Redesigning a nanobody against Protein ApaG

Our target is Protein ApaG from Robiginitomaculaceae: MDKSENHGKSETKDGSAVPPIMPPMFEQRTGDVVVRVEPEYLAEQSSPSDGRFIWAYTVEIDNQSADDLRVTGRYWHIADSRGQVQEVRGQGVVGEKPVVKAGEQFRYTSGAPLSAPSGMMSGTYRVEPESGDAYDVEIPVFVLDSPFEGTMFN

Our starting nanobody, numbered straight along the chain: QVKLEESGGGSVQAGGSLRLSCAASGHGIFPLNMGWFRQVPGKEREGVARILTITSQPWYADSVRDRFTISQDNAKNTVYLQMNSLKLEDTAIYYCTLYYMDENDDGEEKLVWGQGTQVTVSS

Structure prediction before any mutation:
Amino acid sequence: MDKSENHGKSETKDGSAVPPIMPPMFEQRTGDVVVRVEPEYLAEQSSPSDGRFIWAYTVEIDNQSADDLRVTGRYWHIADSRGQVQEVRGQGVVGEKPVVKAGEQFRYTSGAPLSAPSGMMSGTYRVEPESGDAYDVEIPVFVLDSPFEGTMFN
Amino acid sequence: QVKLEESGGGSVQAGGSLRLSCAASGHGIFPLNMGWFRQVPGKEREGVARILTITSQPWYADSVRDRFTISQDNAKNTVYLQMNSLKLEDTAIYYCTLYYMDENDDGEEKLVWGQGTQVTVSS
């Protein structure tokens, strides 16, 4: 049941007779665009005793509209379990401004380093259609959980 | 201060191979992707290959797919570009890039360019 991600494909793994219910994927619709996010805590890259907690999050931008959309900007609101808030604004995603063709999807993975064992992220993407004005699409609110939630380290 | 140390360029005959490397150093950086752009004089820079440092997921420009391989050593914040079956049109200045989250600057995302490495392919 182990699966690895290939270019343009997604897979998951568990070796037991688990119910066929998929873990919830966070998603949010804005008009004809759906943004989906799947976070994953990275235990091997984290150091809880040093207060360093790392997640990967994979975003899918599903363009169900009739226009090709260029992703030109992003905004992130990040709150952690210690009450710290960050806001990040940037151009594009992961150093690019991809074009998501009408009826197609774009997927990328990025990281979220926190100094707390859990948090929340939300935000928007700015998209520019080939015709018409740029607009924002909502990123779902999603949770960054770890096995160390509520743990205090000295 | 973030620095990129590039190496591995030079001259090679068509059909030959070269391996570029780029090591990132600096305090408080969280790398998001690393890779190379290249520039032929008189033309705009174009992306060649990139790797998402978190997952090791590579990306390649169509013109180099199947000939170039990007890889990383996460312990050393170093990426490598293996360039096989080199063609005359691969002659360019290759710039290492690091896109990172600056943990000293409230997680602001920044892009750093290397000084560039000449690759020359001759017949």

Every structure and outcome here is a computed prediction, and none is a lab measurement.

We begin with two binder swaps, F to Y at position 30 in CDR1 and D to A at position 106 in CDR3. This is likely a poorer binder than the parent sequence, meaning our best design so far. Neither can be placed reliably on the target, so contacts can't tell us why.

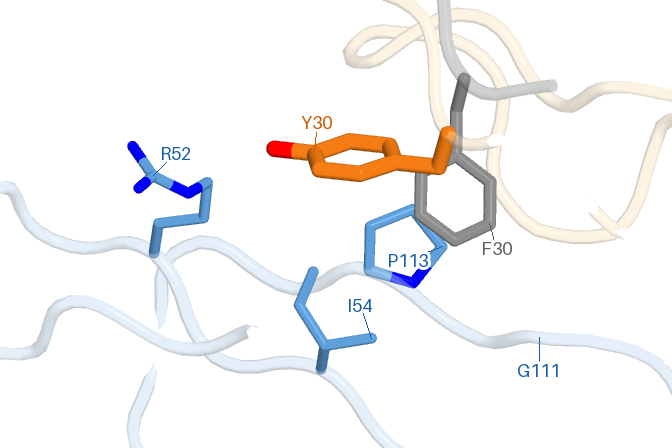
F to Y at position 30 near target I54 and P113, with the old side chain gray, the new one orange and target residues blue. Only one of the repeated predictions is pictured each time, with dashes for its possible hydrogen bonds; only those that persist from model to model count as bonds in the text.

Next comes E to K at position 109 in CDR3, and the binding outlook is likely negative. The swap reverses a charge, but with the placement still uncertain we can't name a partner it affects.

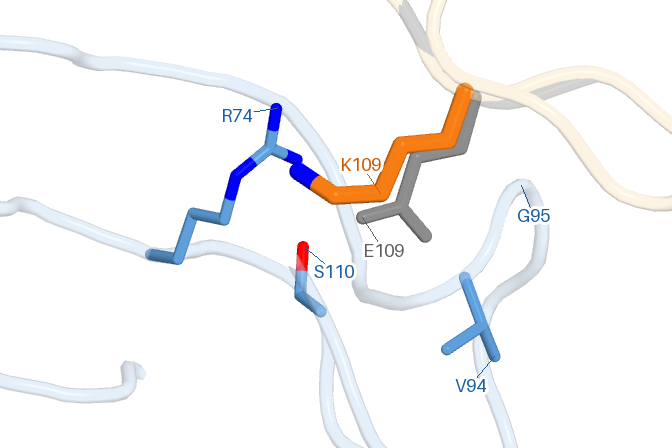
E to K at position 109 near target R74 and S110, with the old binder overlaid on the new pose.

For F to Y at position 30 with G to V at position 107, we'd expect weaker binding than the parent's. A ring gains a hydroxyl and CDR3 loses a flexible glycine, with no dependable interface to explain the drop.

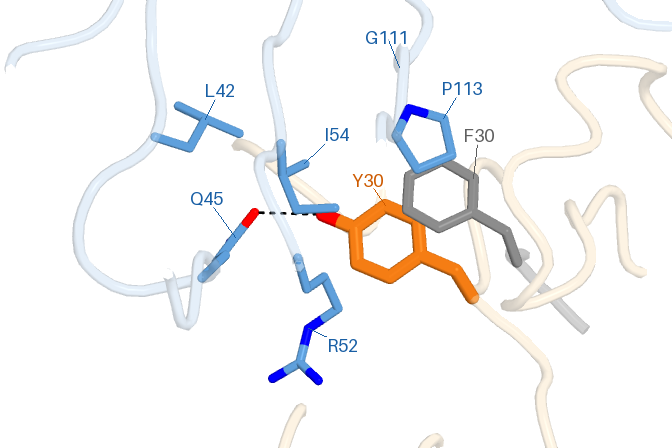
F to Y at position 30 near target R52, I54 and P113.

The variant with E to D at position 103 and G to I at position 107 shows reduced predicted binding. It shortens an acid and adds a branched hydrophobe in CDR3, and again finds no settled position.

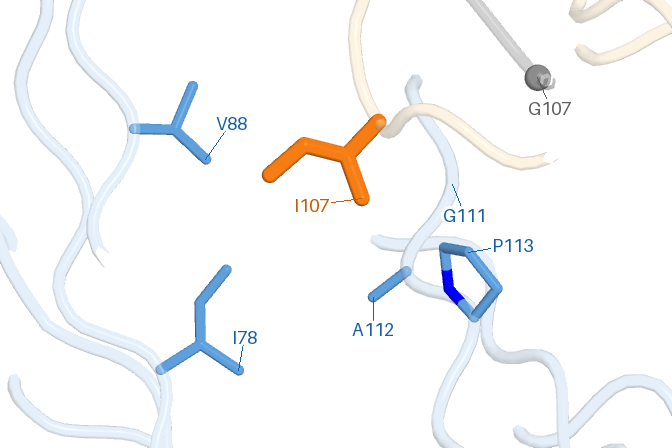
G to I at position 107 near target I78, V88 and P113, with the old binder overlaid on the new pose.

In the prediction, P to I at position 58 with Y to H at position 99 appears to compromise binding. CDR2 loses a rigid proline and CDR3 gets a smaller, more polar ring, but we have no trustworthy contacts to read.

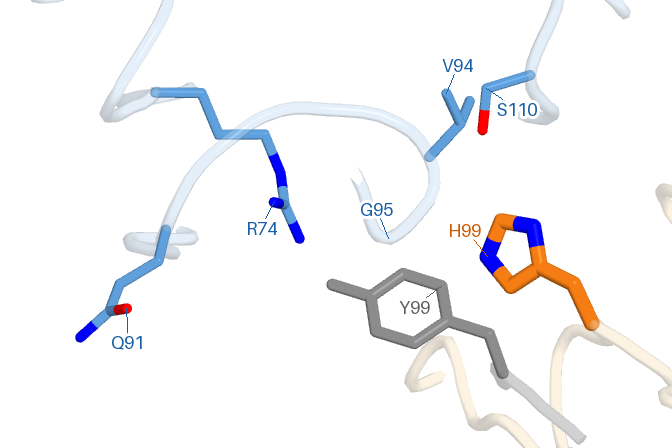
Y to H at position 99 near target R74, V94 and G95.

Now take L to F at position 52 in CDR2 with Y to K at position 99. This is likely a poorer binder than the parent sequence. One swap adds a ring, the other trades a ring for a positive charge, and the binding mode stays unresolved.

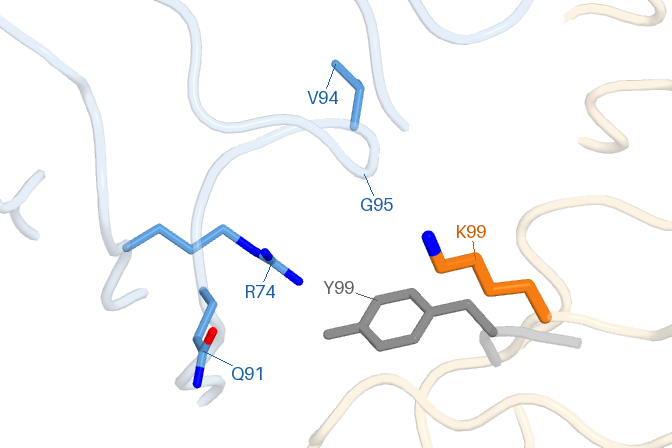
Y to K at position 99 near target R74, Q91 and V94.

For L to S at position 32 in CDR1, the outlook for binding is likely negative. Serine offers less nonpolar surface, though we can't tie that to any contact.

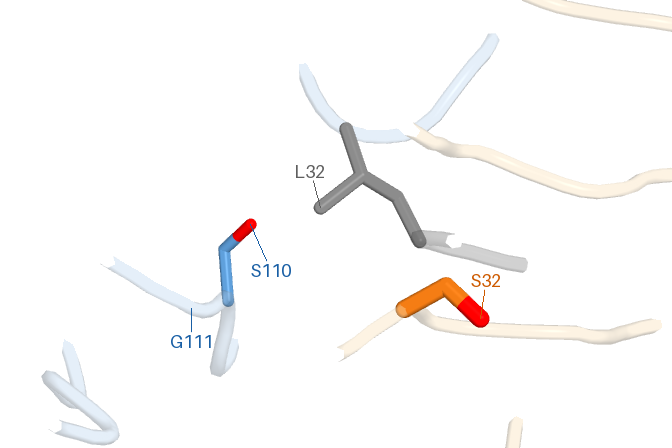
L to S at position 32 near target S110 and G111.

With F to N at position 30 and L to I at position 52, we'd expect weaker binding. A ring becomes a small amide and a side chain's branch point moves. The placement remains too doubtful to interpret, and our parent is still the starting nanobody.

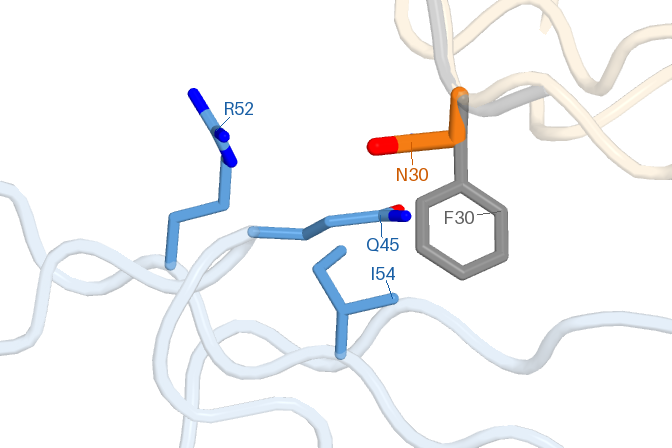
F to N at position 30 near target Q45, R52 and I54, with the old binder overlaid on the new pose.

The variant with L to F at position 52 and I to L at position 54 shows greatly improved predicted binding. Where the old CDR2 had no reliable placement, F52 now lies against target A56, T109, S110 and G111. Those small strand residues plausibly leave room for a flat ring. Binder L54 rests on target L42 and Q45, and its backbone hydrogen-bonds to Q45. We can't divide the credit, since F52 appeared earlier only alongside K99. Both swaps go forward.

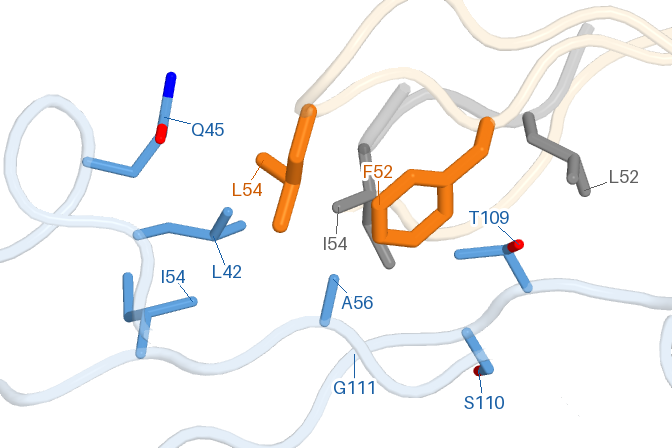
L to F at position 52 and I to L at position 54 near target L42, Q45, A56 and T109 to G111.

As modelled, D to G at position 106 with G to L at position 107 appears to boost binding. Neither old residue held a steady contact. Now G106 grazes target Q86, while L107 nestles against I78, Q86 and P113 and makes a backbone hydrogen bond to Q86. Framework F37 also picks up target G95 as binder Y99 lets it go.

Leucine seems to cover a largely nonpolar patch, perhaps helped by a flexible glycine next door. Valine and isoleucine at 107 came with different companion swaps in the starting sequence, so they aren't a fair comparison. We keep both changes.

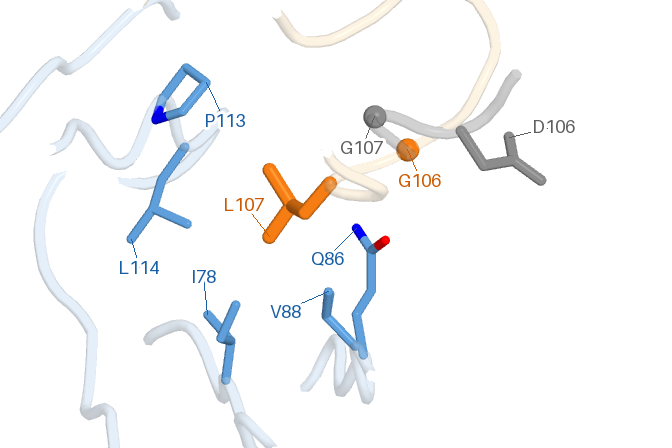
D to G at position 106 and G to L at position 107 near target I78, Q86 and P113.

With T to K at position 55 in CDR2, the binder is likely on par with the parent sequence. Lysine keeps threonine's contact with target L42 and adds a salt bridge to E40. Such a pairing may only repay the cost of shedding water and holding a long side chain still. T55 stays.

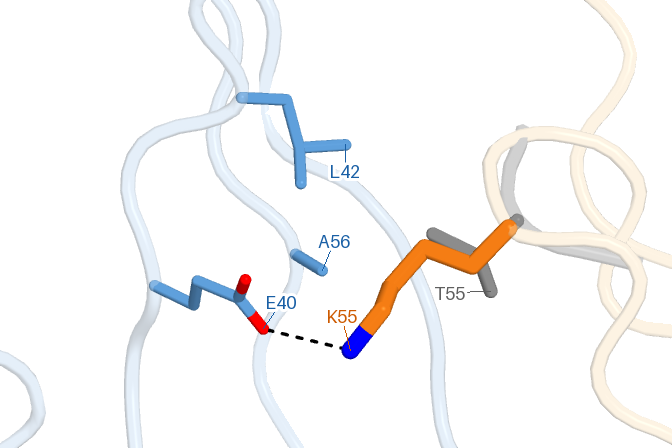
T to K at position 55 near target E40 and L42.

For F to Y at position 30 with E to Y at position 108, the binding outlook is likely negative. Binder F30 touches target I54 and P113, whereas Y30 keeps only P113. Binder Y108 leans on target V88, which the glutamate only brushed, and binder E109 gains a hydrogen bond to S110. The hydroxyl at 30 may suit its nonpolar neighbors poorly, but either swap could be responsible, and we keep neither.

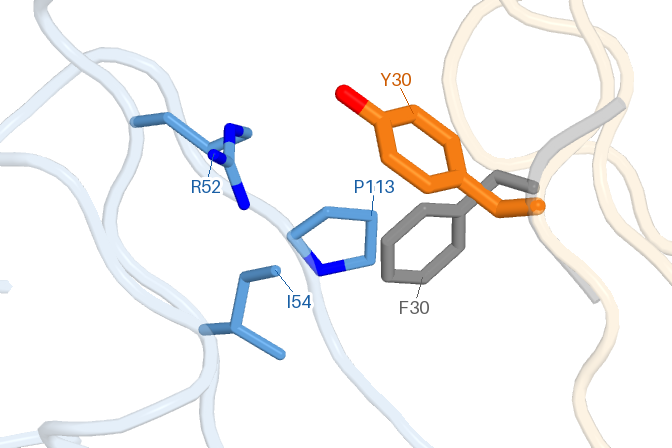
F to Y at position 30 near target I54 and P113.

For Y to K at position 99 on its own, we'd expect much weaker binding. Tyrosine hydrogen-bonds to target R74 and sits against V94. Lysine still meets V94 and bonds to its backbone, but loses R74, and the whole binder shifts. Although F30 gains target G111, L32 loses it, N33 loses its hydrogen bond to the T109 backbone, and F37 leaves G95. A positive charge near an arginine is a plausible cause, and it may also have masked any benefit of F52 earlier. We discard this swap.

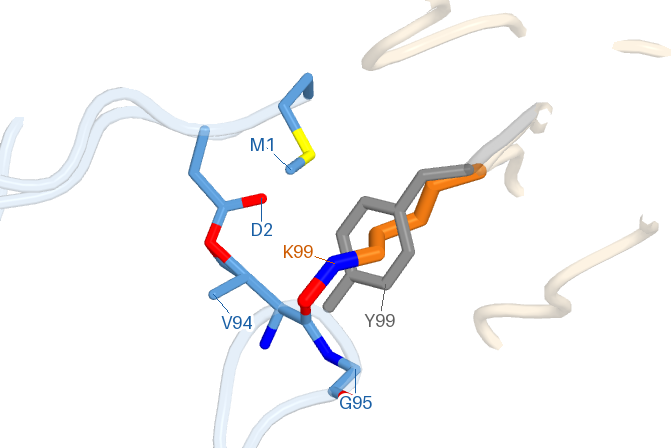
Y to K at position 99 near target V94 and G95, with the old binder overlaid on the new pose.

The variant with Y to I at position 99 shows improved predicted binding. Isoleucine also gives up the hydrogen bond to target R74 while staying against V94, so that bond looks dispensable. Elsewhere, binder E109 gains a hydrogen bond to target S110 and binder L111 loses its packing with G95. A compact, uncharged hydrophobe probably suits V94 better than a large ring or a polar group. I99 joins the parent sequence.

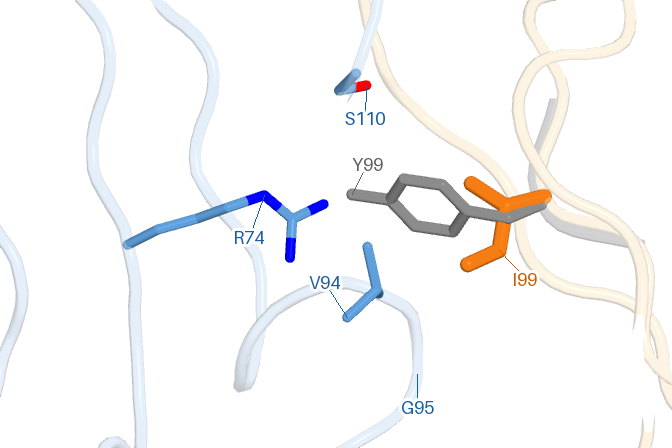
Y to I at position 99 near target R74, V94 and G95.

In the prediction, L to Q at position 32 with G to A at position 106 appears to weaken binding. Glutamine retains leucine's contact with target G111 and adds a hydrogen bond to its backbone, and binder Q57 gains one to T109. Alanine grazes P113 as well as Q86, but L107 loses its backbone bond to Q86. The loop may need glycine's freedom, or position 32 may prefer a hydrophobe. We can't separate the two, and the parent stands.

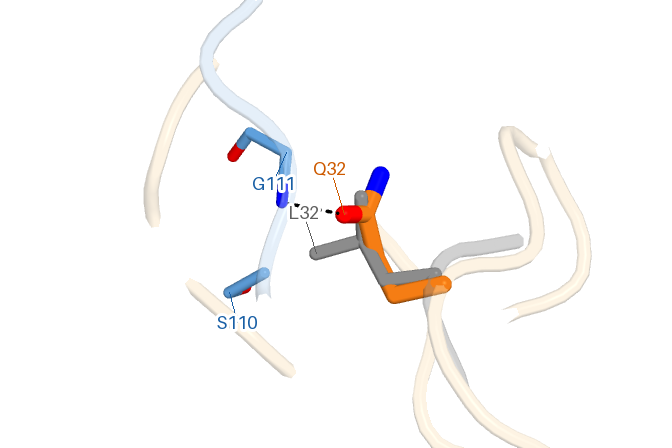
L to Q at position 32 near target S110 and G111.

With F to I at position 30 and L to V at position 111, the binder is likely on par with the parent sequence. I30 keeps target P113 but loses I54, and V111 gives up leucine's faint touch on G95. Both lost contacts seem minor, which suggests that losing target I54 doesn't by itself explain the earlier tyrosine pair. Neither swap is kept.

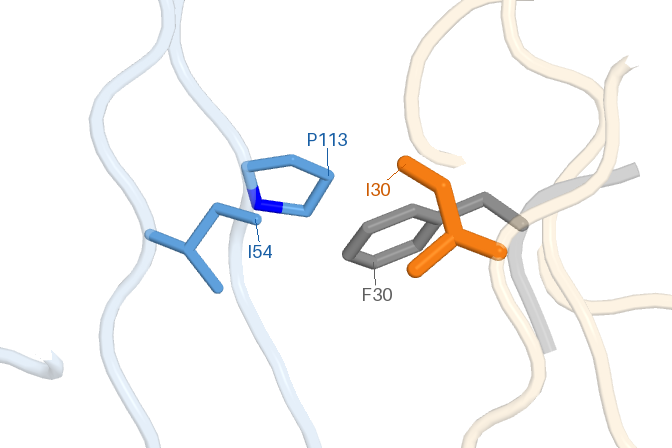
F to I at position 30 near target I54 and P113.

Our best design therefore carries F52, L54, I99, G106 and L107. It has a confidently modelled interface and is predicted to bind far better than the start.

Here is its sequence: QVKLEESGGGSVQAGGSLRLSCAASGHGIFPLNMGWFRQVPGKEREGVARIFTLTSQPWYADSVRDRFTISQDNAKNTVYLQMNSLKLEDTAIYYCTLIYMDENDGLEEKLVWGQGTQVTVSS

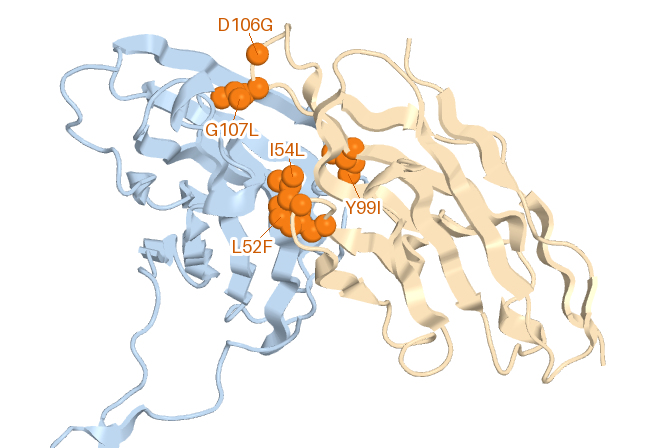
The final complex, with the target pale blue, the binder pale orange and side chains that differ from the start as orange spheres.

So what does this target want? The predictions favor nonpolar side chains at three main places: an aromatic ring at binder 52 over target A56 and T109 to G111, paired with leucine at 54 against L42 and Q45; leucine at 107 against I78, Q86 and P113, with glycine before it; and a compact hydrophobe at 99 against V94. Around these, binder F30 and M101 meet target P113, L32 meets G111, and F37 meets G95 and E96.

The favored design also keeps its polar partners. Binder N33 hydrogen-bonds to the target's T109 backbone, and binder E44, R50 and E109 form salt bridges with target R70, E96 and R74 respectively. Of those, only E109 was varied, and reversing its charge in the starting sequence was predicted to hurt.

The predictions argue most clearly against lysine at 99, and more tentatively against polar residues at 30 and 32. They also give us little reason to add a salt bridge or hydrogen bond for its own sake, especially if existing packing or backbone bonds are lost in exchange.